The target is Protein ApaG from Pseudomonas paraeruginosa: MSDTQHQVNVRVDTRYLPEQSAPEQNRFAFAYTVTIENRGEVSAQLLSRHWIITDGDGRTQEVRGAGVVGEQPLIAPGAQHTYTSGTVLATRVGSMRGSYQMLGSDGVAFDAAIPVFRLAVPGALH

The starting design is a 75-residue minibinder: QPYIEYTPELADQLIDFVKDVNEDAKRKNPNDKEIQELLKLIKEARDLRKKDEKKFNDALNKIRDKFLDWMLANQ

Folding the sequences together gives this model.
């Protein structure tokens, strides 16, 4: 059963950053642009983020923090919030996933899932 | 971080990307000192571009490094 009041969709676009990378030192930098869309019926405030970052060797890093880029946006029904940040992997490929901790204007706390997405240097996928 | 000799095309790409991201971030966080610094460095780089090629390229390498640091601090 879907919860029609609390529906937040998360989309992520990624970009390899060759100028911020140093492949000879196993450093591969990526930007990610997140779009958080409130498809529910109540306003939802983003309170915090939780990332799980996995490299191509299976090593994980967890990141937790308040807000996104210094902000805890209140996202009205039908509205969205977009921001850009970045990460560095020790491998040419990896993945990210996680969640945002949301608070509805109705006082209900819920998580907005961040579906797993890949980070890859162009041409590294095989 | 290796030093990069920026072509005009790579310079434009870096400047545009950093500017777009940080002007959007400034609207949301006007008092963030790192956003202010990055945008200031872009303005200074524009002033150097036709005056001093080496200083322009040095400025681009600094922008590159500070932008990555800013993103990692906010990941």
């Amino acid at each position: 059963m879907s919860d029609t009041q609390h529906q937040v969709n998360v989309r992520v676009d990624t970009r390899y950053l060759p100028e911020q990378s140093a492949p000879e030192q196993n450093r591969f930098a990526f930007a990610y642009t997140v779009t958080i869309e409130n498809r529910g019926e109540v306003s939802a405030q983003l309170l915090s983020r939780h990332w799980i970052i996995t490299d191509g060797d299976g090593r994980t890093q967890e990141v937790r923090g308040a807000g996104v880029v210094g902000e805890q946006p209140l996202i009205a029904p039908g509205a969205q919030h977009t921001y850009t940040s970045g990460t560095v992997l020790a491998t040419r490929v990896g993945s990210m996933r996680g969640s945002y901790q949301m608070l509805g204007s109705d006082g209900v706390a819920f998580d907005a899932a961040i579906p797993v997405f890949r980070l890859a240097v162009p041409g590294a996928l095989h | 971080q290796p030093y990069i000799e920026y072509t005009p095309e790579l310079a434009d790409q870096l400047i545009d990307f950093v500017k777009d991201v940080n002007e959007d971030a400034k609207r949301k966080n006007p008092n963030d000192k790192e956003i202010q610094e990055l945008l200031k460095l872009i303005k200074e780089a524009r002033d150097l571009r036709k005056k001093d090629e080496k200083k322009f390229n040095d400025a681009l390498n600094k922008i590159r490094d500070k932008f990555l640091d800013w993103m990692l601090a906010n990941q």

The site spans several target strands, including T84 to V88, a short helix at P18 to Q20 and a loop at V69 to E71. The binder meets it mainly through its first and third helices and its two ends. All structures and binding outcomes here are computed estimates, untested by experiment. Each candidate applies one or more swaps to the incumbent, the best design so far.

Does the binder bind the target better with L14F+L68R? No, it is predicted to bind far worse. In the third helix, L68 rests against the target's V88, whereas arginine lies against the target's Q20. In the first helix, F14 settles on the target's E19. Losing a hydrophobic pairing may be the cost, though the two swaps cannot be judged separately.

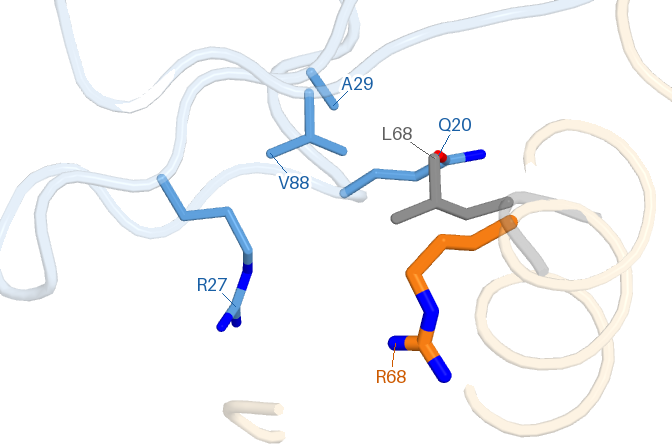
L68R, with the old side chain gray, the new one orange and target residues Q20, R27, A29 and V88 blue. Throughout, dashed lines are the polar contacts of just the one model drawn; only those that persist from model to model count as bonds in the text.

True or false: the Q75R candidate would outperform the incumbent in binding. False, the two are expected to tie. At the binder's C-terminus, arginine adds a hydrogen bond to the target's Q61 and packing against its I53 and T87, but the backbone bond to its S85 disappears. The gains and the loss plausibly cancel.

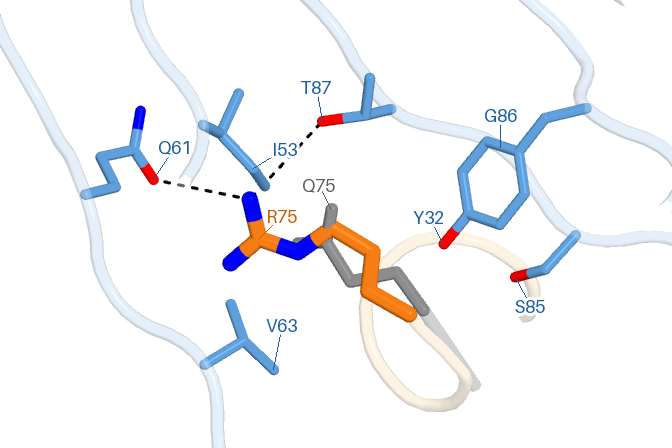
Q75R near target residues I53, Q61, V63, S85 and T87.

Does the L68Y+Q75L candidate hold on to the target more tightly? Seemingly not; its predicted grip loosens greatly. No reliable bound arrangement emerges, so there are no new contacts to read. Tyrosine may be too bulky beside the target's V88, and leucine cannot form the side-chain hydrogen bond that Q75 makes with the target's T87.

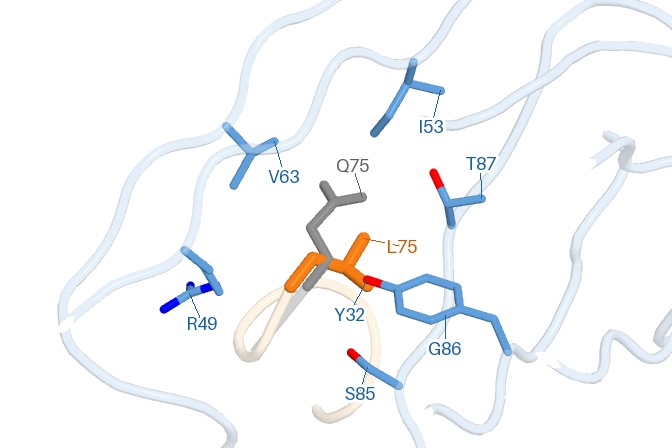
Q75L, laid onto the incumbent's pose, near target residues R49, V63, S85 and T87.

Is binding better with K28R+M71G? No, the prediction is far worse, and again the binder cannot be placed with confidence. In the incumbent, first-helix K28 lies against the target's E71 and H81 and bonds to its T82 backbone, while third-helix M71 covers its S85 and G86. Glycine removes that covering side chain and tends to destabilize helices, making it a likely but unproven culprit.

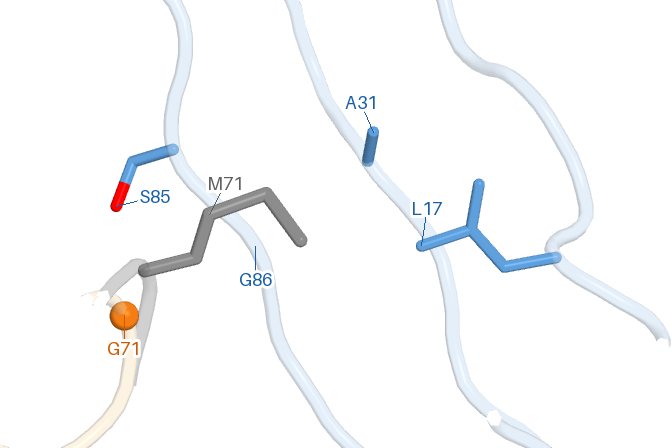
M71G, laid onto the incumbent's pose, near target residues L17, A31, S85 and G86.

True or false: N29V would bind better than the incumbent. True, it is predicted to do better, and it becomes the new incumbent. This binder loop residue trades a hydrogen bond to the target's V69 backbone for packing against its G70. Glycine leaves the backbone exposed, and a compact nonpolar side chain seems to suit that surface.

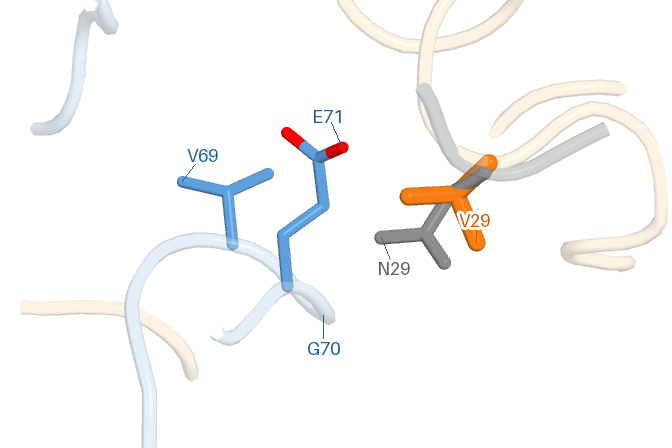
N29V beside target residues V69, G70 and E71.

Does L10Y+A73F grip the target more tightly? Seemingly not; the modeled hold is much weaker. First-helix L10 nestles against the target's P18 and E19, but tyrosine only grazes E19, and the binder's Y6 loses its hydrogen bond there. Third-helix F73 finds no lasting partner. The ring at position 10 may fit poorly against the short target helix.

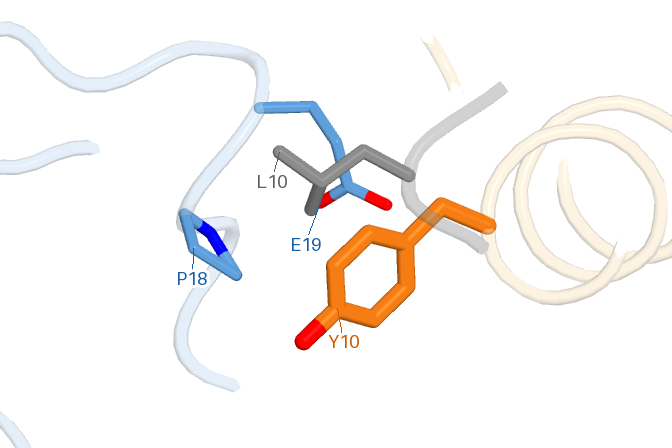
L10Y beside target residues P18 and E19.

Does the binder do better with P2H+I4S+F67T? No, its computed binding is far worse. In the N-terminal loop, P2 leans on the target's A22 and Q25; histidine merely brushes Q25, and S4 makes no stable contact. T67 still meets the target's Q20, but the binder's L68, M71 and L72 each lose a strand contact, suggesting that the third helix sits less snugly.

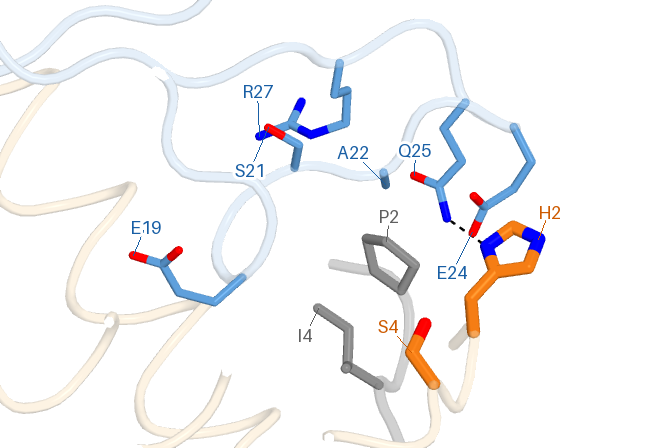
P2H+I4S near target residues E19, S21, A22 and Q25.

True or false: F17Q+K28V+F67M would outperform the incumbent. False, it is expected to fall far short. The ring of first-helix F17 spans the target's R15, L17 and A31, an area glutamine only skims. V28 keeps the target's E71 but loses its H81 and T82, and M67 hardly reaches its Q20. All three positions give up contact, so the blame may be shared.

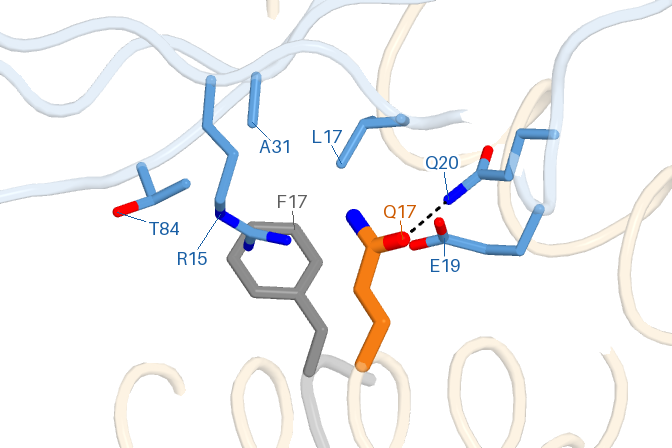
F17Q near target residues R15, L17 and A31.

Does the V18S+E34A candidate hold on more tightly? Seemingly yes; predicted binding improves, and both swaps carry forward. Neither position, in the binder's first and second helices respectively, has a steady contact with the target before or after. The contacts do not explain this gain.

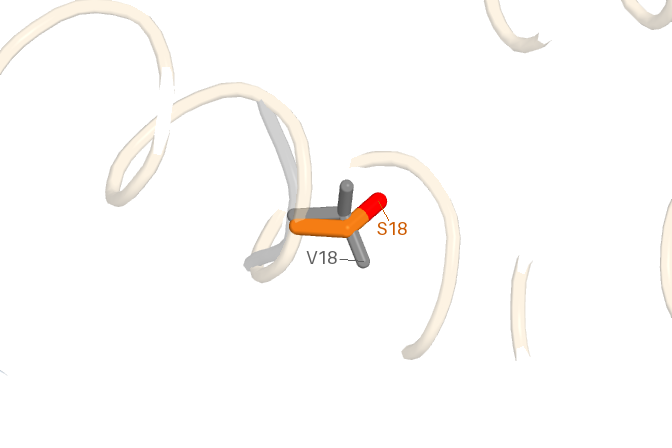
V18S, with no target residue close enough to be drawn.

Is binding better with I4P+L72Q? No, it is predicted to be far worse. Third-helix L72 lies across the target's T87 and V88, while glutamine keeps only V88, and the binder's L68 slips from that valine to the target's Q20. P4 has no lasting partner, and nearby P2 leaves the target's A22. A polar amide probably covers the strand less well than leucine, though proline may also reshape the N-terminal loop.

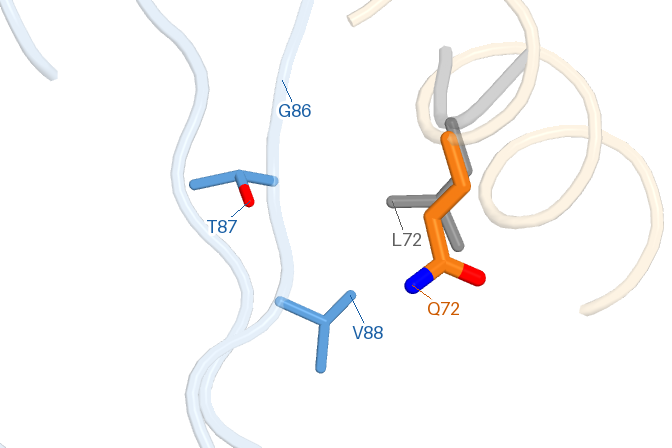
L72Q beside target residues G86, T87 and V88.

True or false: Y6F+N22L+Q75R would outperform the incumbent. True, it is expected to bind better, and all three swaps carry forward. F6, in the N-terminal loop, gives up a hydrogen bond to the target's E19 backbone, and first-helix L22 stays out of the interface. R75 again bonds to the target's Q61, while the binder's Q1 and the backbone of its R64 gain bonds to the target's Q20. Since Q75R alone ties in an earlier design, the gain probably depends on its companions or its new background.

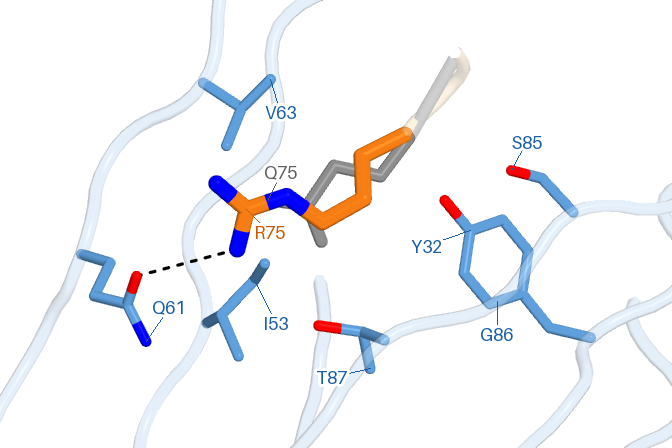
Q75R near target residues Q61, V63, S85 and T87.

Does L68V+L72Q+R75L cling to the target more tightly? Seemingly not; its computed grip is far looser. The shorter V68 no longer reaches the target's V88, and Q72 replaces packing on that valine with a bond to its backbone. L75 finds the target's Y32 and I53 but forfeits the bond to its Q61. The new contacts apparently cannot make up for leaving V88 uncovered and losing the polar link.

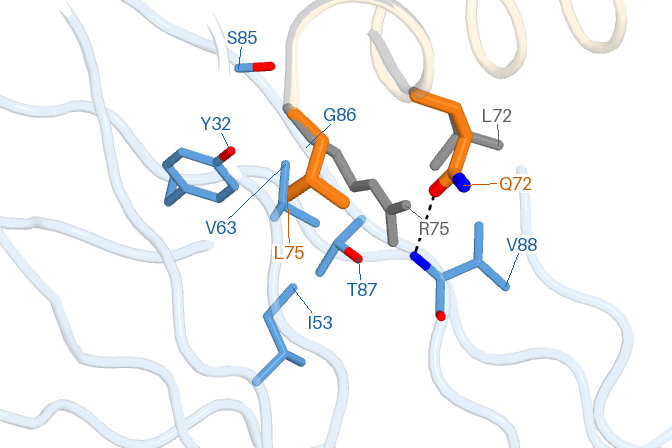
L72Q+R75L near target residues Y32, I53, V63, T87 and V88.

Does the binder bind better with R27K+W70Y? No, the prediction is about the same, and the incumbent stays. First-helix position 27 has no steady target partner with either side chain. Third-helix W70 rests on the target's V69, which the smaller tyrosine only brushes. The tie suggests that this contact contributes little.

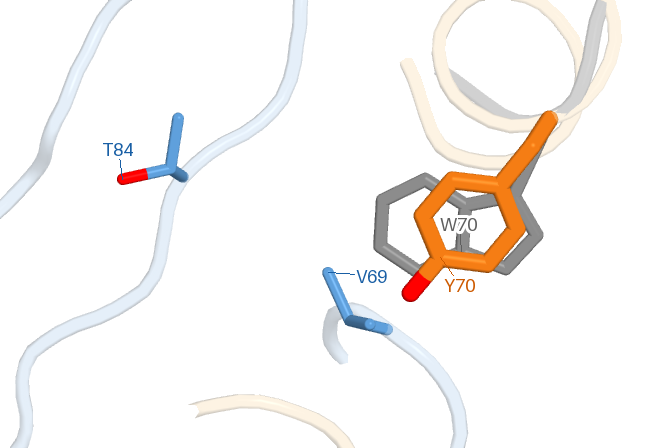
W70Y near target residues V69 and T84.

True or false: F6K+L10N+R64V would beat the incumbent in binding. False, it is predicted to underperform. K6 gains a bond to the target's S21 backbone, and third-helix V64 keeps the old contacts while adding packing on the target's Q20. However, N10 loses the target's P18, and the binder's Q1 and P2 let go of the target's Q20 and Q25. Asparagine may be a poor partner for a nonpolar proline ring.

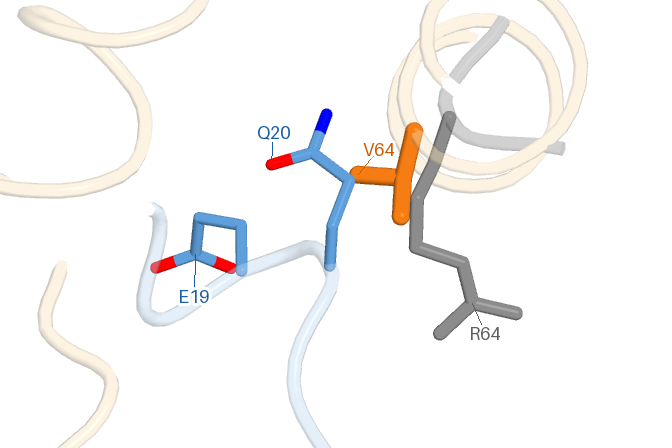
R64V beside target residues E19 and Q20.

Does the L10V+L14V+R75F candidate hold on more tightly? Seemingly not; the modeled hold weakens sharply. F75 nestles among the target's Y32, I53, V63, T87 and M96, but cannot bond to its Q61. V14 keeps the target's E19, whereas V10 only grazes it and loses its P18. Broad packing at the C-terminus does not rescue this candidate, and every replacement tried for the binder's L10 loses that proline.

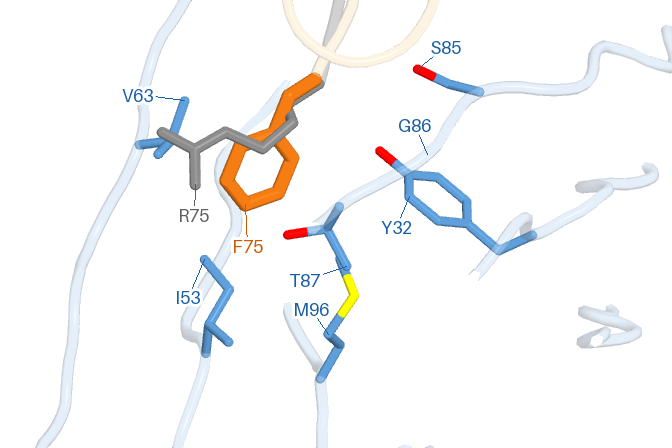
R75F near target residues Y32, I53, V63, T87 and M96.

Is binding better with Q1Y+P2S+L68H? No, it is computed to be worse. Y1 loses the bond to the target's Q20, and S2 bonds to its Q25 instead of leaning on it. H68 forms hydrogen bonds with the target's Q20 and R27 but abandons its V88. Such bonds compete with water and may be worth less than the hydrophobic contact they replace.

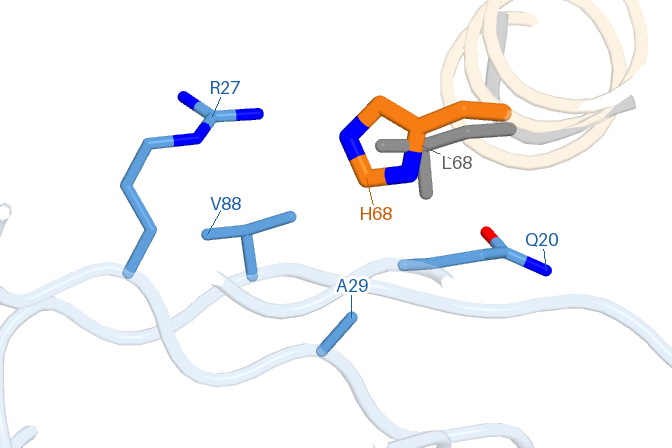
L68H near target residues Q20, R27, A29 and V88.

True or false: L14Y+F17Q+R64H would outperform the incumbent. False, it is expected to do far worse, and no trustworthy complex emerges. In the incumbent, L14 and R64 both press on the target's E19, and F17 covers its R15, L17 and A31. Both candidates carrying F17Q fare badly, which points to the ring's importance without isolating it.

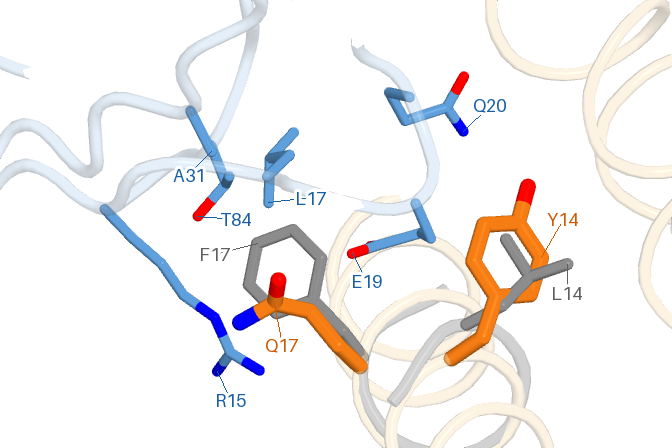
L14Y+F17Q, laid onto the incumbent's pose, near target residues R15, L17, E19, Q20 and A31.

The best design overall carries Y6F+V18S+N22L+N29V+E34A+Q75R. Its interface is modeled with confidence, and it is predicted to bind far better than the start.

Its sequence is: QPYIEFTPELADQLIDFSKDVLEDAKRKVPNDKAIQELLKLIKEARDLRKKDEKKFNDALNKIRDKFLDWMLANR

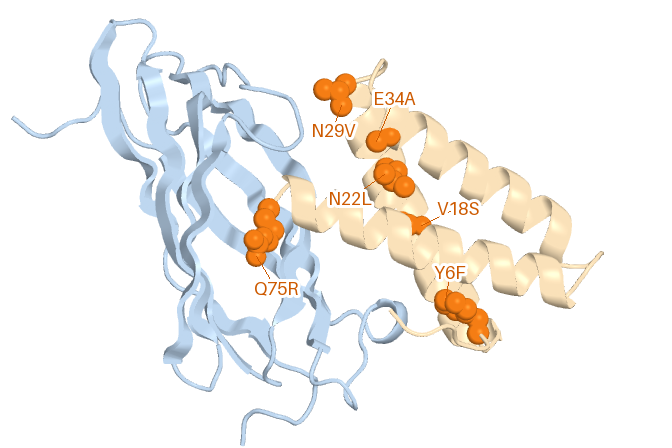
The final complex, with the target pale blue, the binder pale orange and the side chains that differ from the start as orange spheres.

What, then, does this target want from a binder? The predictions favor well-fitted nonpolar side chains on two helices. In the first, these are L10 against the target's P18 and E19, and aromatic F17 over its R15, L17 and A31. In the third, L68, M71 and L72 cover the target strand from S85 to V88. Most of this evidence comes from combined swaps; the one isolated gain is a compact valine at binder position 29, against the target's G70.

Around this core, the predictions favor keeping long polar side chains: K28 bonding to the target's T82 backbone, and arginine or glutamine at position 75 bonding to its Q61 or T87, respectively. Binder position 70 appears to tolerate a smaller ring, and swaps away from the interface can help. The predictions argue against shortening, enlarging or adding polarity to L10 and L68, against glutamine at 17 or 72, and against glycine at 71. New hydrogen bonds do not appear to repay the loss of that hydrophobic packing.